# Designing a minibinder against Staphostatin B, one mutant at a time

Target, Staphostatin B: MDKININVKYLESLSKAEEELLNHFKGEWISQDDSLSVNIRILFAEPSDLEDIYDIKTISTTDNELTLSQTSTQDFVVCLKKKDLQHISYEVMDIEGIGSSKPYLLEKG

Starting design, a minibinder: MKKEVKKLIKKFKKLAKKYKEKYGVDITLKVEENKDFPAVMIIRSKELKNIKLMFGYTLYKIAEKAGVKFIFIFEKLKQ

Everything said here about structure and binding is computed: these are a prediction model's plausible guesses, and nothing has been measured.

## Y19→F and Y23→V

What happens if two tyrosines on the binder's first helix change together, Y19 to phenylalanine and Y23 to valine? The mutant ranks far worse than the starting design, which remains the current lead.

In the lead, the binder's Y19 lies against the target's I98 and hydrogen-bonds to that residue's backbone. Y23 hydrogen-bonds to D94 and to the backbone of D75, and also rests on D75 and F76. With both replacements in place, the model no longer settles on a clear placement at the target. Valine is small and has no hydroxyl, so the loss of Y23's hydrogen bonds may contribute, but the pair can't be separated here.

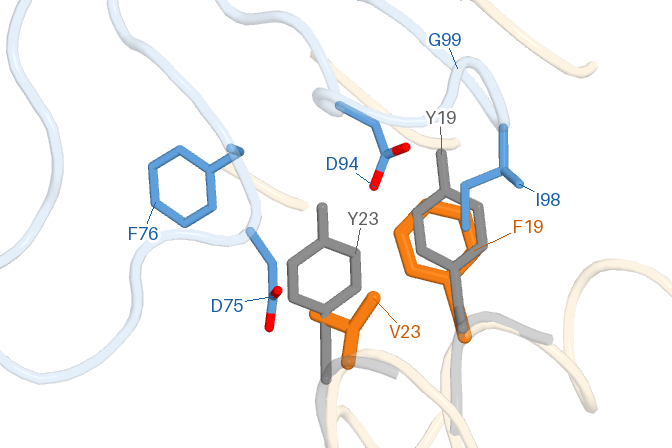
Y19→F and Y23→V laid onto the earlier design's pose, with the old side chains in gray, the new ones in orange and target residues including D75, D94 and I98 in blue. Throughout, dashed lines are the polar contacts of just the one model drawn; only those that persist from model to model count as bonds in the text.

## K22→Q and Y23→L

Can the neighboring pair K22 and Y23 become glutamine and leucine? This mutant also ranks far worse, and the lead stays.

The binder's K22 forms salt bridges with the target's D94 and E96, right beside the spot where Y23 makes its hydrogen bonds. Glutamine is polar but uncharged, and leucine is greasy with nothing to offer a hydrogen bond. The likely problem is that an acidic patch loses both its positive partner and its hydroxyl. Again, no reliable pose emerges, so the new contacts can't be read.

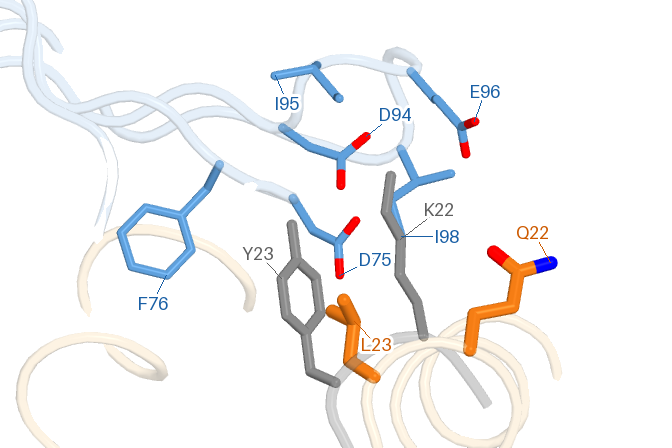
K22→Q and Y23→L laid onto the earlier design's pose, near the target's D75, D94, E96 and I98.

## Y19→N and I51→M

What if Y19 becomes asparagine, while I51 on the second helix becomes methionine? The pair is computed to be strongly unfavorable, and the lead is unchanged.

I51 has no steady contact with the target, whereas Y19 covers I98. Asparagine is short, polar and has no ring, so it is probably a poor cover for a greasy isoleucine. That is only an inference, because the model finds no dependable placement for this mutant and I51→M came along with it.

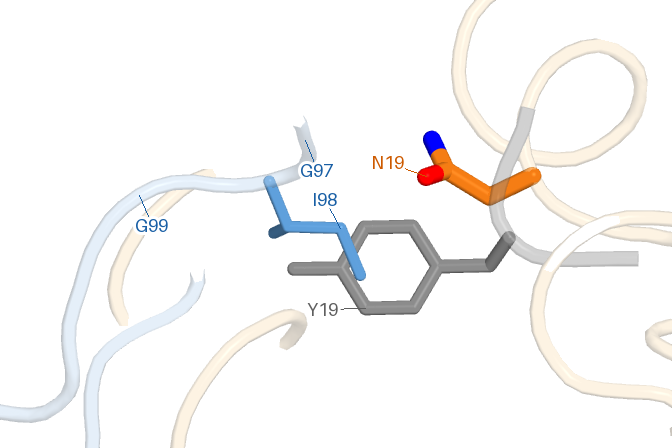
Y19→N, near the target's G97, I98 and G99.

## Y19→F and I43→T

Here Y19 becomes phenylalanine again, this time with Y23 left alone and I43, on a binder strand, changed to threonine. Does it help? The mutant ranks far better and becomes the current lead.

F19 gives up the hydrogen bond to the backbone of I98 but keeps its packing against that side chain. A plain aromatic ring may simply suit greasy I98 better than one carrying a polar hydroxyl. Elsewhere, the binder's N50 now also touches I4, and M54 reaches G99. Position 43 meets no target residue before or after, so any effect of threonine would have to be indirect, and its share of the gain is unknown.

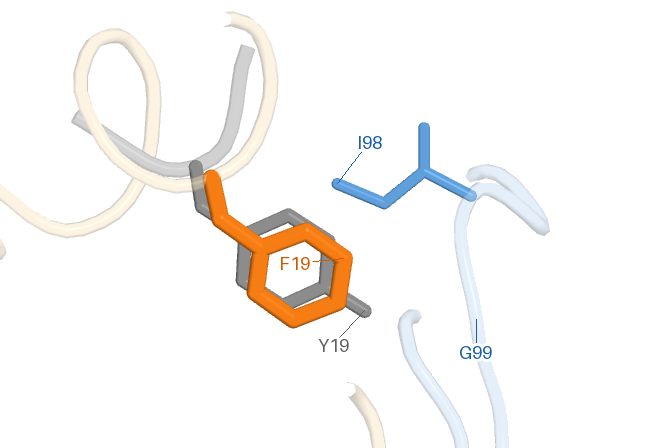
Y19→F, beside the target's I98 and G99.

## F19→L and K52→M

With F19 now in the lead, would leucine do as well there, combined with K52→M on the second helix? No: the mutant ranks far worse, and the lead is kept.

K52 lies along the target's D2 and forms a salt bridge with it. Methionine is of similar length but has no charge, so it can't replace that pairing. Leucine, for its part, swaps a flat ring for a smaller branched chain at I98. Either change could matter, and the prediction gives no firm pose that would tell them apart.

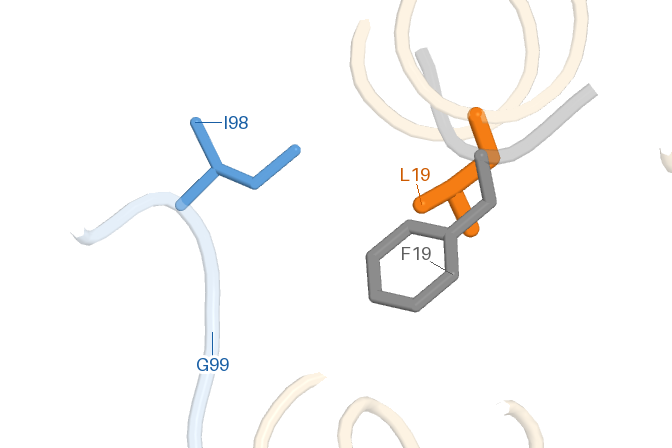
F19→L, beside the target's I98 and G99.

## K13→E and N34→R

What about two replacements away from the target, K13→E on the first helix and N34→R in a loop? The mutant ranks about level with the lead, which is retained.

Neither position has a steady target contact, before or after. K13→E even reverses a charge, yet the prediction hardly responds, probably because no target residue is close enough to feel it.

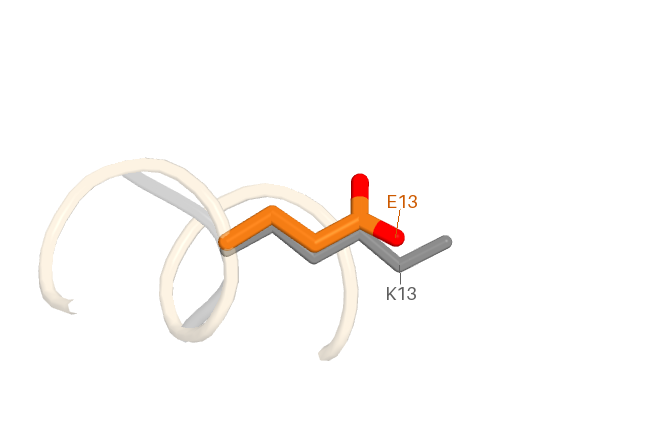
K13→E, with no target residue close enough to be drawn.

## F19→L and N50→I

Does leucine at position 19 fare better when its partner is N50→I? It does not; this mutant too ranks far worse, and the lead stands.

This time the pose can be read. L19 makes only a marginal contact with I98. The binder's N50, on the second helix, had hydrogen-bonded to the target's Y54 and Y90 while touching I4, F76 and V92; I50 keeps only F76. Isoleucine has no polar group to pair with the two tyrosines, which probably hurts. K49 and L53 pick up some new packing, but Y23 leaves F76, K52 no longer packs against D2 and M54 leaves G99.

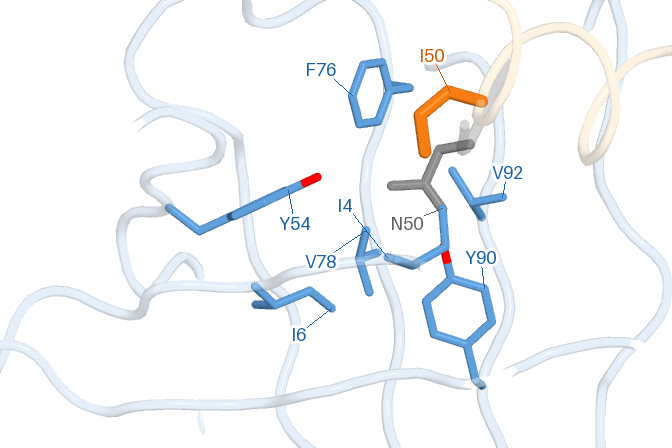
N50→I, among the target's I4, Y54, F76, Y90 and V92.

## F19→W and Y23→F

Would a larger ring at position 19 work, with Y23 trimmed to phenylalanine? The combination is computed to be very unfavorable, and the lead doesn't change.

Tryptophan is aromatic like phenylalanine but considerably bulkier, and F23 lacks the hydroxyl that Y23 uses at D94 and the D75 backbone. Both are plausible faults. With no trustworthy pose, neither can be singled out.

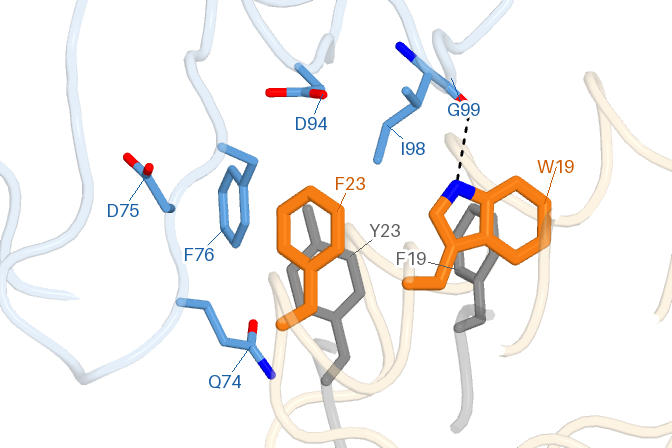
F19→W and Y23→F, near the target's D75, F76, D94 and I98.

## Y57→H and T58→L

Further along the second helix, can Y57 become histidine and T58 leucine? The mutant ranks far worse, so the lead remains.

H57 still rests on the target's S101 and K102, just as Y57 did. L58 keeps G99 and adds I98, but it loses T58's hydrogen bond to the backbone of S100. Leucine can't form that bond, which may explain part of the drop. Y23 also loses its bond to the D75 backbone, and M54 pulls off G99.

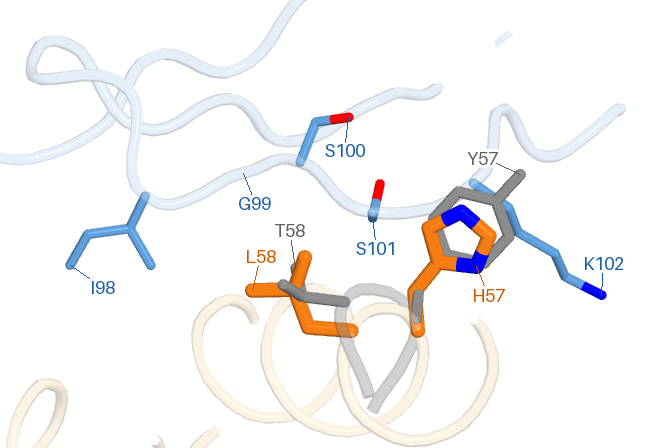
Y57→H and T58→L, along the target's I98, G99, S100, S101 and K102.

## K18→Q and M54→L

What follows from K18→Q on the first helix and M54→L on the second? Another mutant that ranks far worse, leaving the lead in place.

K18 lies against I98. M54 is a much busier residue, touching the target's F76, V92, M93, D94, G99 and S100. Leucine is also greasy but shorter, so it may not span all of those. The model offers no clear pose to confirm this, and K18→Q may share the blame.

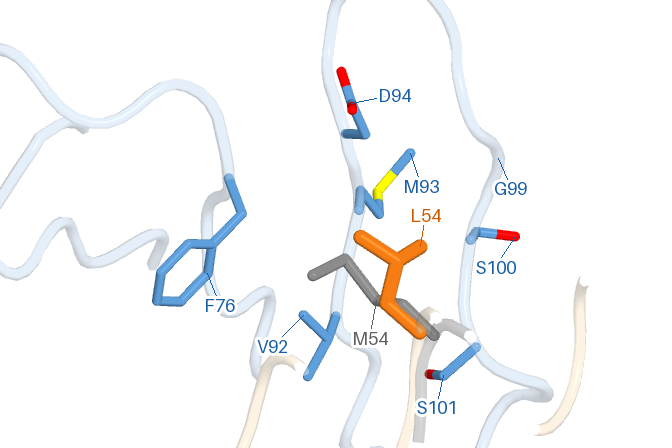
M54→L, near the target's F76, V92, M93, D94 and G99.

## F19→Y and N50→F

Suppose position 19 goes back to tyrosine and N50 becomes phenylalanine. Is that any better? The mutant ranks far worse, and the lead holds.

Phenylalanine brings a bulky ring into N50's place and can't hydrogen-bond to Y54 and Y90 through its side chain. That is a reasonable suspect, although the return to Y19 may cost something too. The prediction is too unsettled to show where either residue ends up.

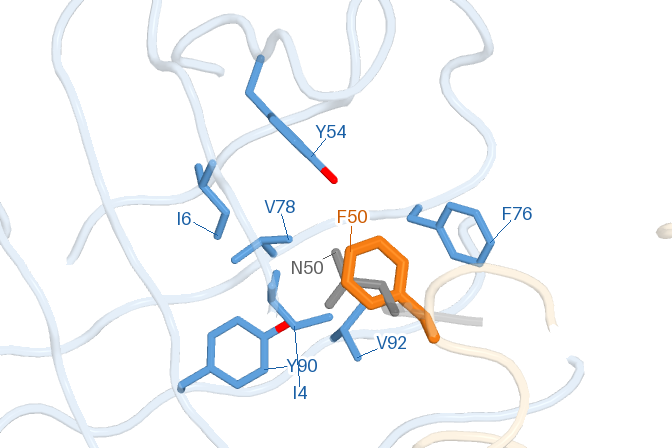
N50→F, among the target's I4, Y54, F76, Y90 and V92.

## K22→R and L53→Y

Can K22 switch to arginine, keeping its positive charge, while L53 becomes tyrosine? This ranks far worse as well, and the lead is kept.

On contacts alone, the result is surprising. R22 keeps the salt bridges to D94 and E96, adds one to D75 and also touches I98. Y53 still reaches I4, L36 and Y104, as L53 did, and gains a hydrogen bond to D2. The visible losses are modest: Y23 leaves F76 and N50 leaves I4. These contacts don't explain so large a drop.

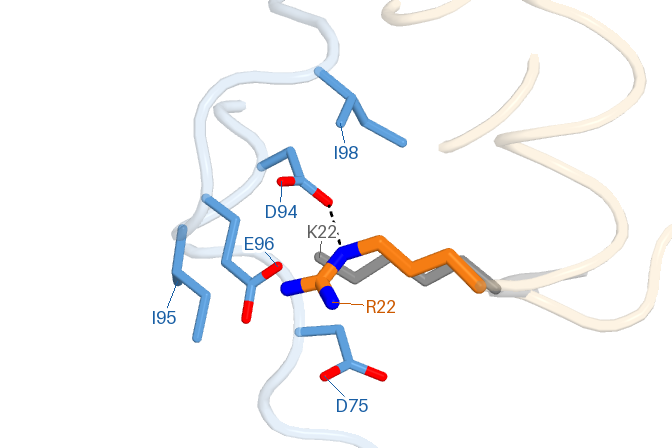
K22→R, near the target's D75, D94, E96 and I98.

## L15→I and Y23→F

How does Y23→F do when it is paired with the quieter change L15→I? The mutant ranks worse, by a plain rather than a large margin, and the lead stays.

F23 still lies on D75 and F76 and adds packing on D94 and I98, but both of Y23's hydrogen bonds are gone. Extra packing apparently doesn't make up for the missing hydroxyl. L15 had only grazed I98, and I15 makes no steady contact. T58 also loses its touch on G99 and its bond to the S100 backbone.

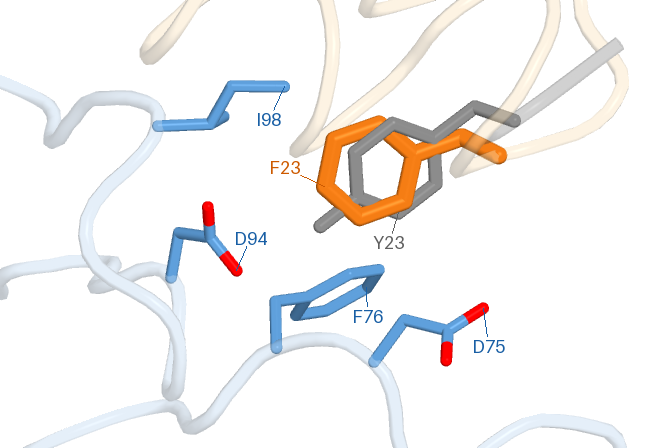
Y23→F, near the target's D75, F76, D94 and I98.

## K22→W and Y57→N

What if K22 becomes a large aromatic, tryptophan, and Y57 becomes asparagine? The replacements are together computed to be highly unfavorable, and the lead survives.

W22 packs on E96 and I98 but gives up both salt bridges and its contact with D75 and D94. An uncharged ring is a weak substitute for a lysine among acids. N57 stays on S101 and K102 and gains a hydrogen bond to the S100 backbone, while T58 loses its own bond there.

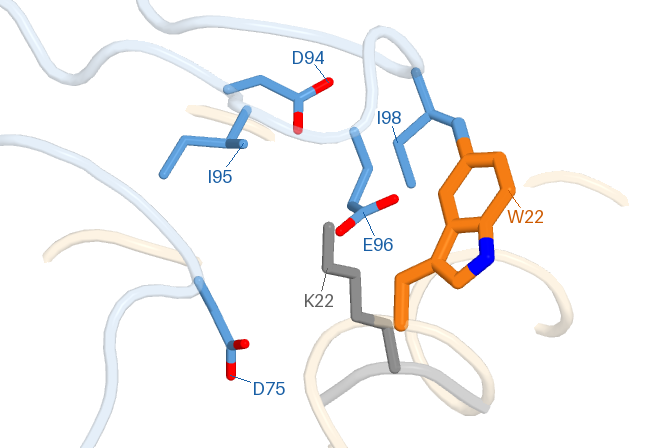
K22→W, near the target's D75, D94, E96 and I98.

## K30→R and K61→Q

Do two peripheral replacements matter, K30→R on a strand and K61→Q late in the second helix? The mutant ranks better and becomes the current lead.

The contacts don't say why. Position 30 meets no target residue with either side chain, and position 61 only brushes S100, as lysine or as glutamine.

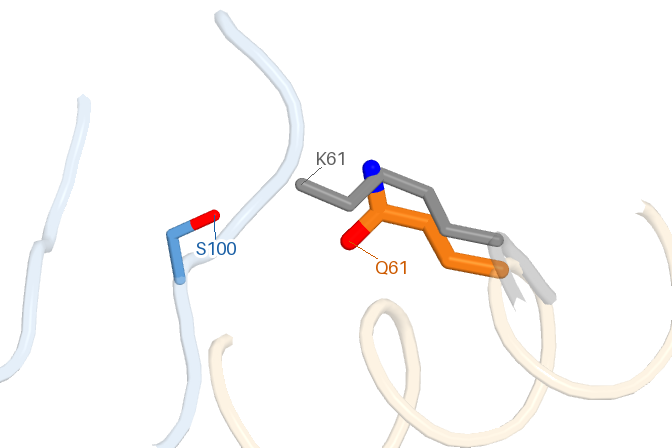
K61→Q, beside the target's S100.

## F19→M and Y23→M

Could flexible methionines replace both F19 and Y23? The mutant ranks far worse, and the lead is unchanged.

Methionine is greasy but has neither an aromatic ring for I98 nor a hydroxyl for D94 and the D75 backbone. Those absences probably matter, though the two can't be weighed separately without a settled pose.

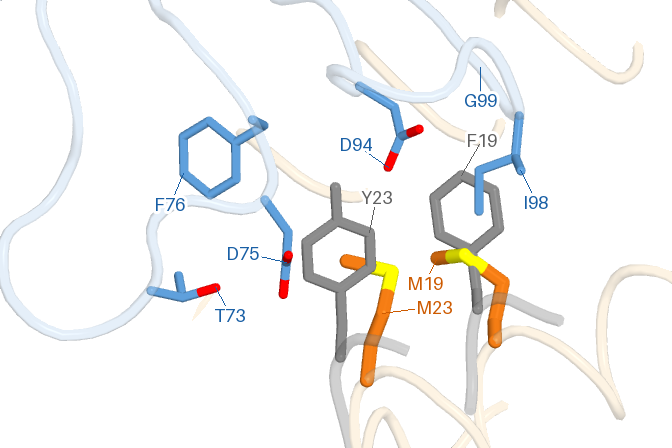
F19→M and Y23→M laid onto the earlier design's pose, near the target's D75, F76, D94 and I98.

## The final design

The best design overall is therefore the K30→R and K61→Q mutant, which also carries Y19→F and I43→T. It ranks far better than the starting design, and its predicted interface is confident.

Final design: MKKEVKKLIKKFKKLAKKFKEKYGVDITLRVEENKDFPAVMITRSKELKNIKLMFGYTLYQIAEKAGVKFIFIFEKLKQ

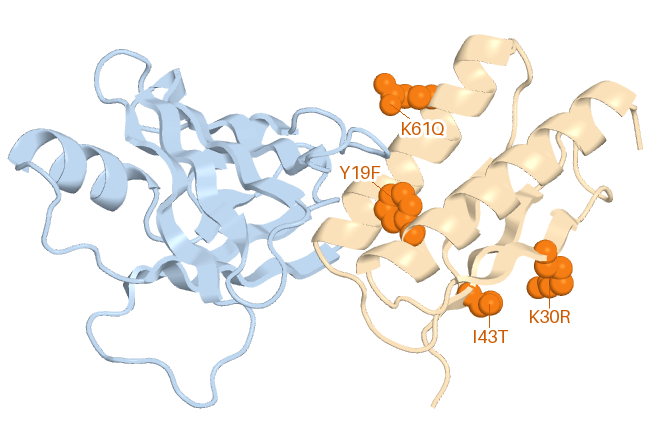
The whole final complex, with the target in pale blue, the binder in pale orange and the side chains that differ from the start as orange spheres.

## What this target wants from a binder

The predictions favor a phenylalanine at position 19, against the target's I98. Tyrosine, leucine, methionine, tryptophan and asparagine all sit in lower-ranked designs, though never as the only difference.

Position 23 favors tyrosine, whose hydroxyl serves D94 and the D75 backbone. Valine, leucine, methionine and phenylalanine all came with lower ranks, always in company. Beside it, position 22 favors lysine among D75, D94 and E96. Uncharged glutamine and tryptophan fared badly, and so did arginine, so positive charge alone may not be enough.

On the second helix, N50 pairs with Y54 and Y90, and greasy replacements there look unwise. K52 answers D2 with its charge. L53 and M54 fill greasy ground, one at I4, L36 and Y104, the other around F76, V92 and M93; the single replacement tried at each went badly, alongside another change. T58 appears useful for its bond to the S100 backbone, with Y57 next to it on S101 and K102.

Away from the contacts there is more freedom: changes at 13 and 34 were neutral, and those at 30 and 61 helped for reasons the contacts don't show. What the predictions advise against is removing hydroxyls, amides or positive charges that already have a partner on the target, even when the newcomer packs well.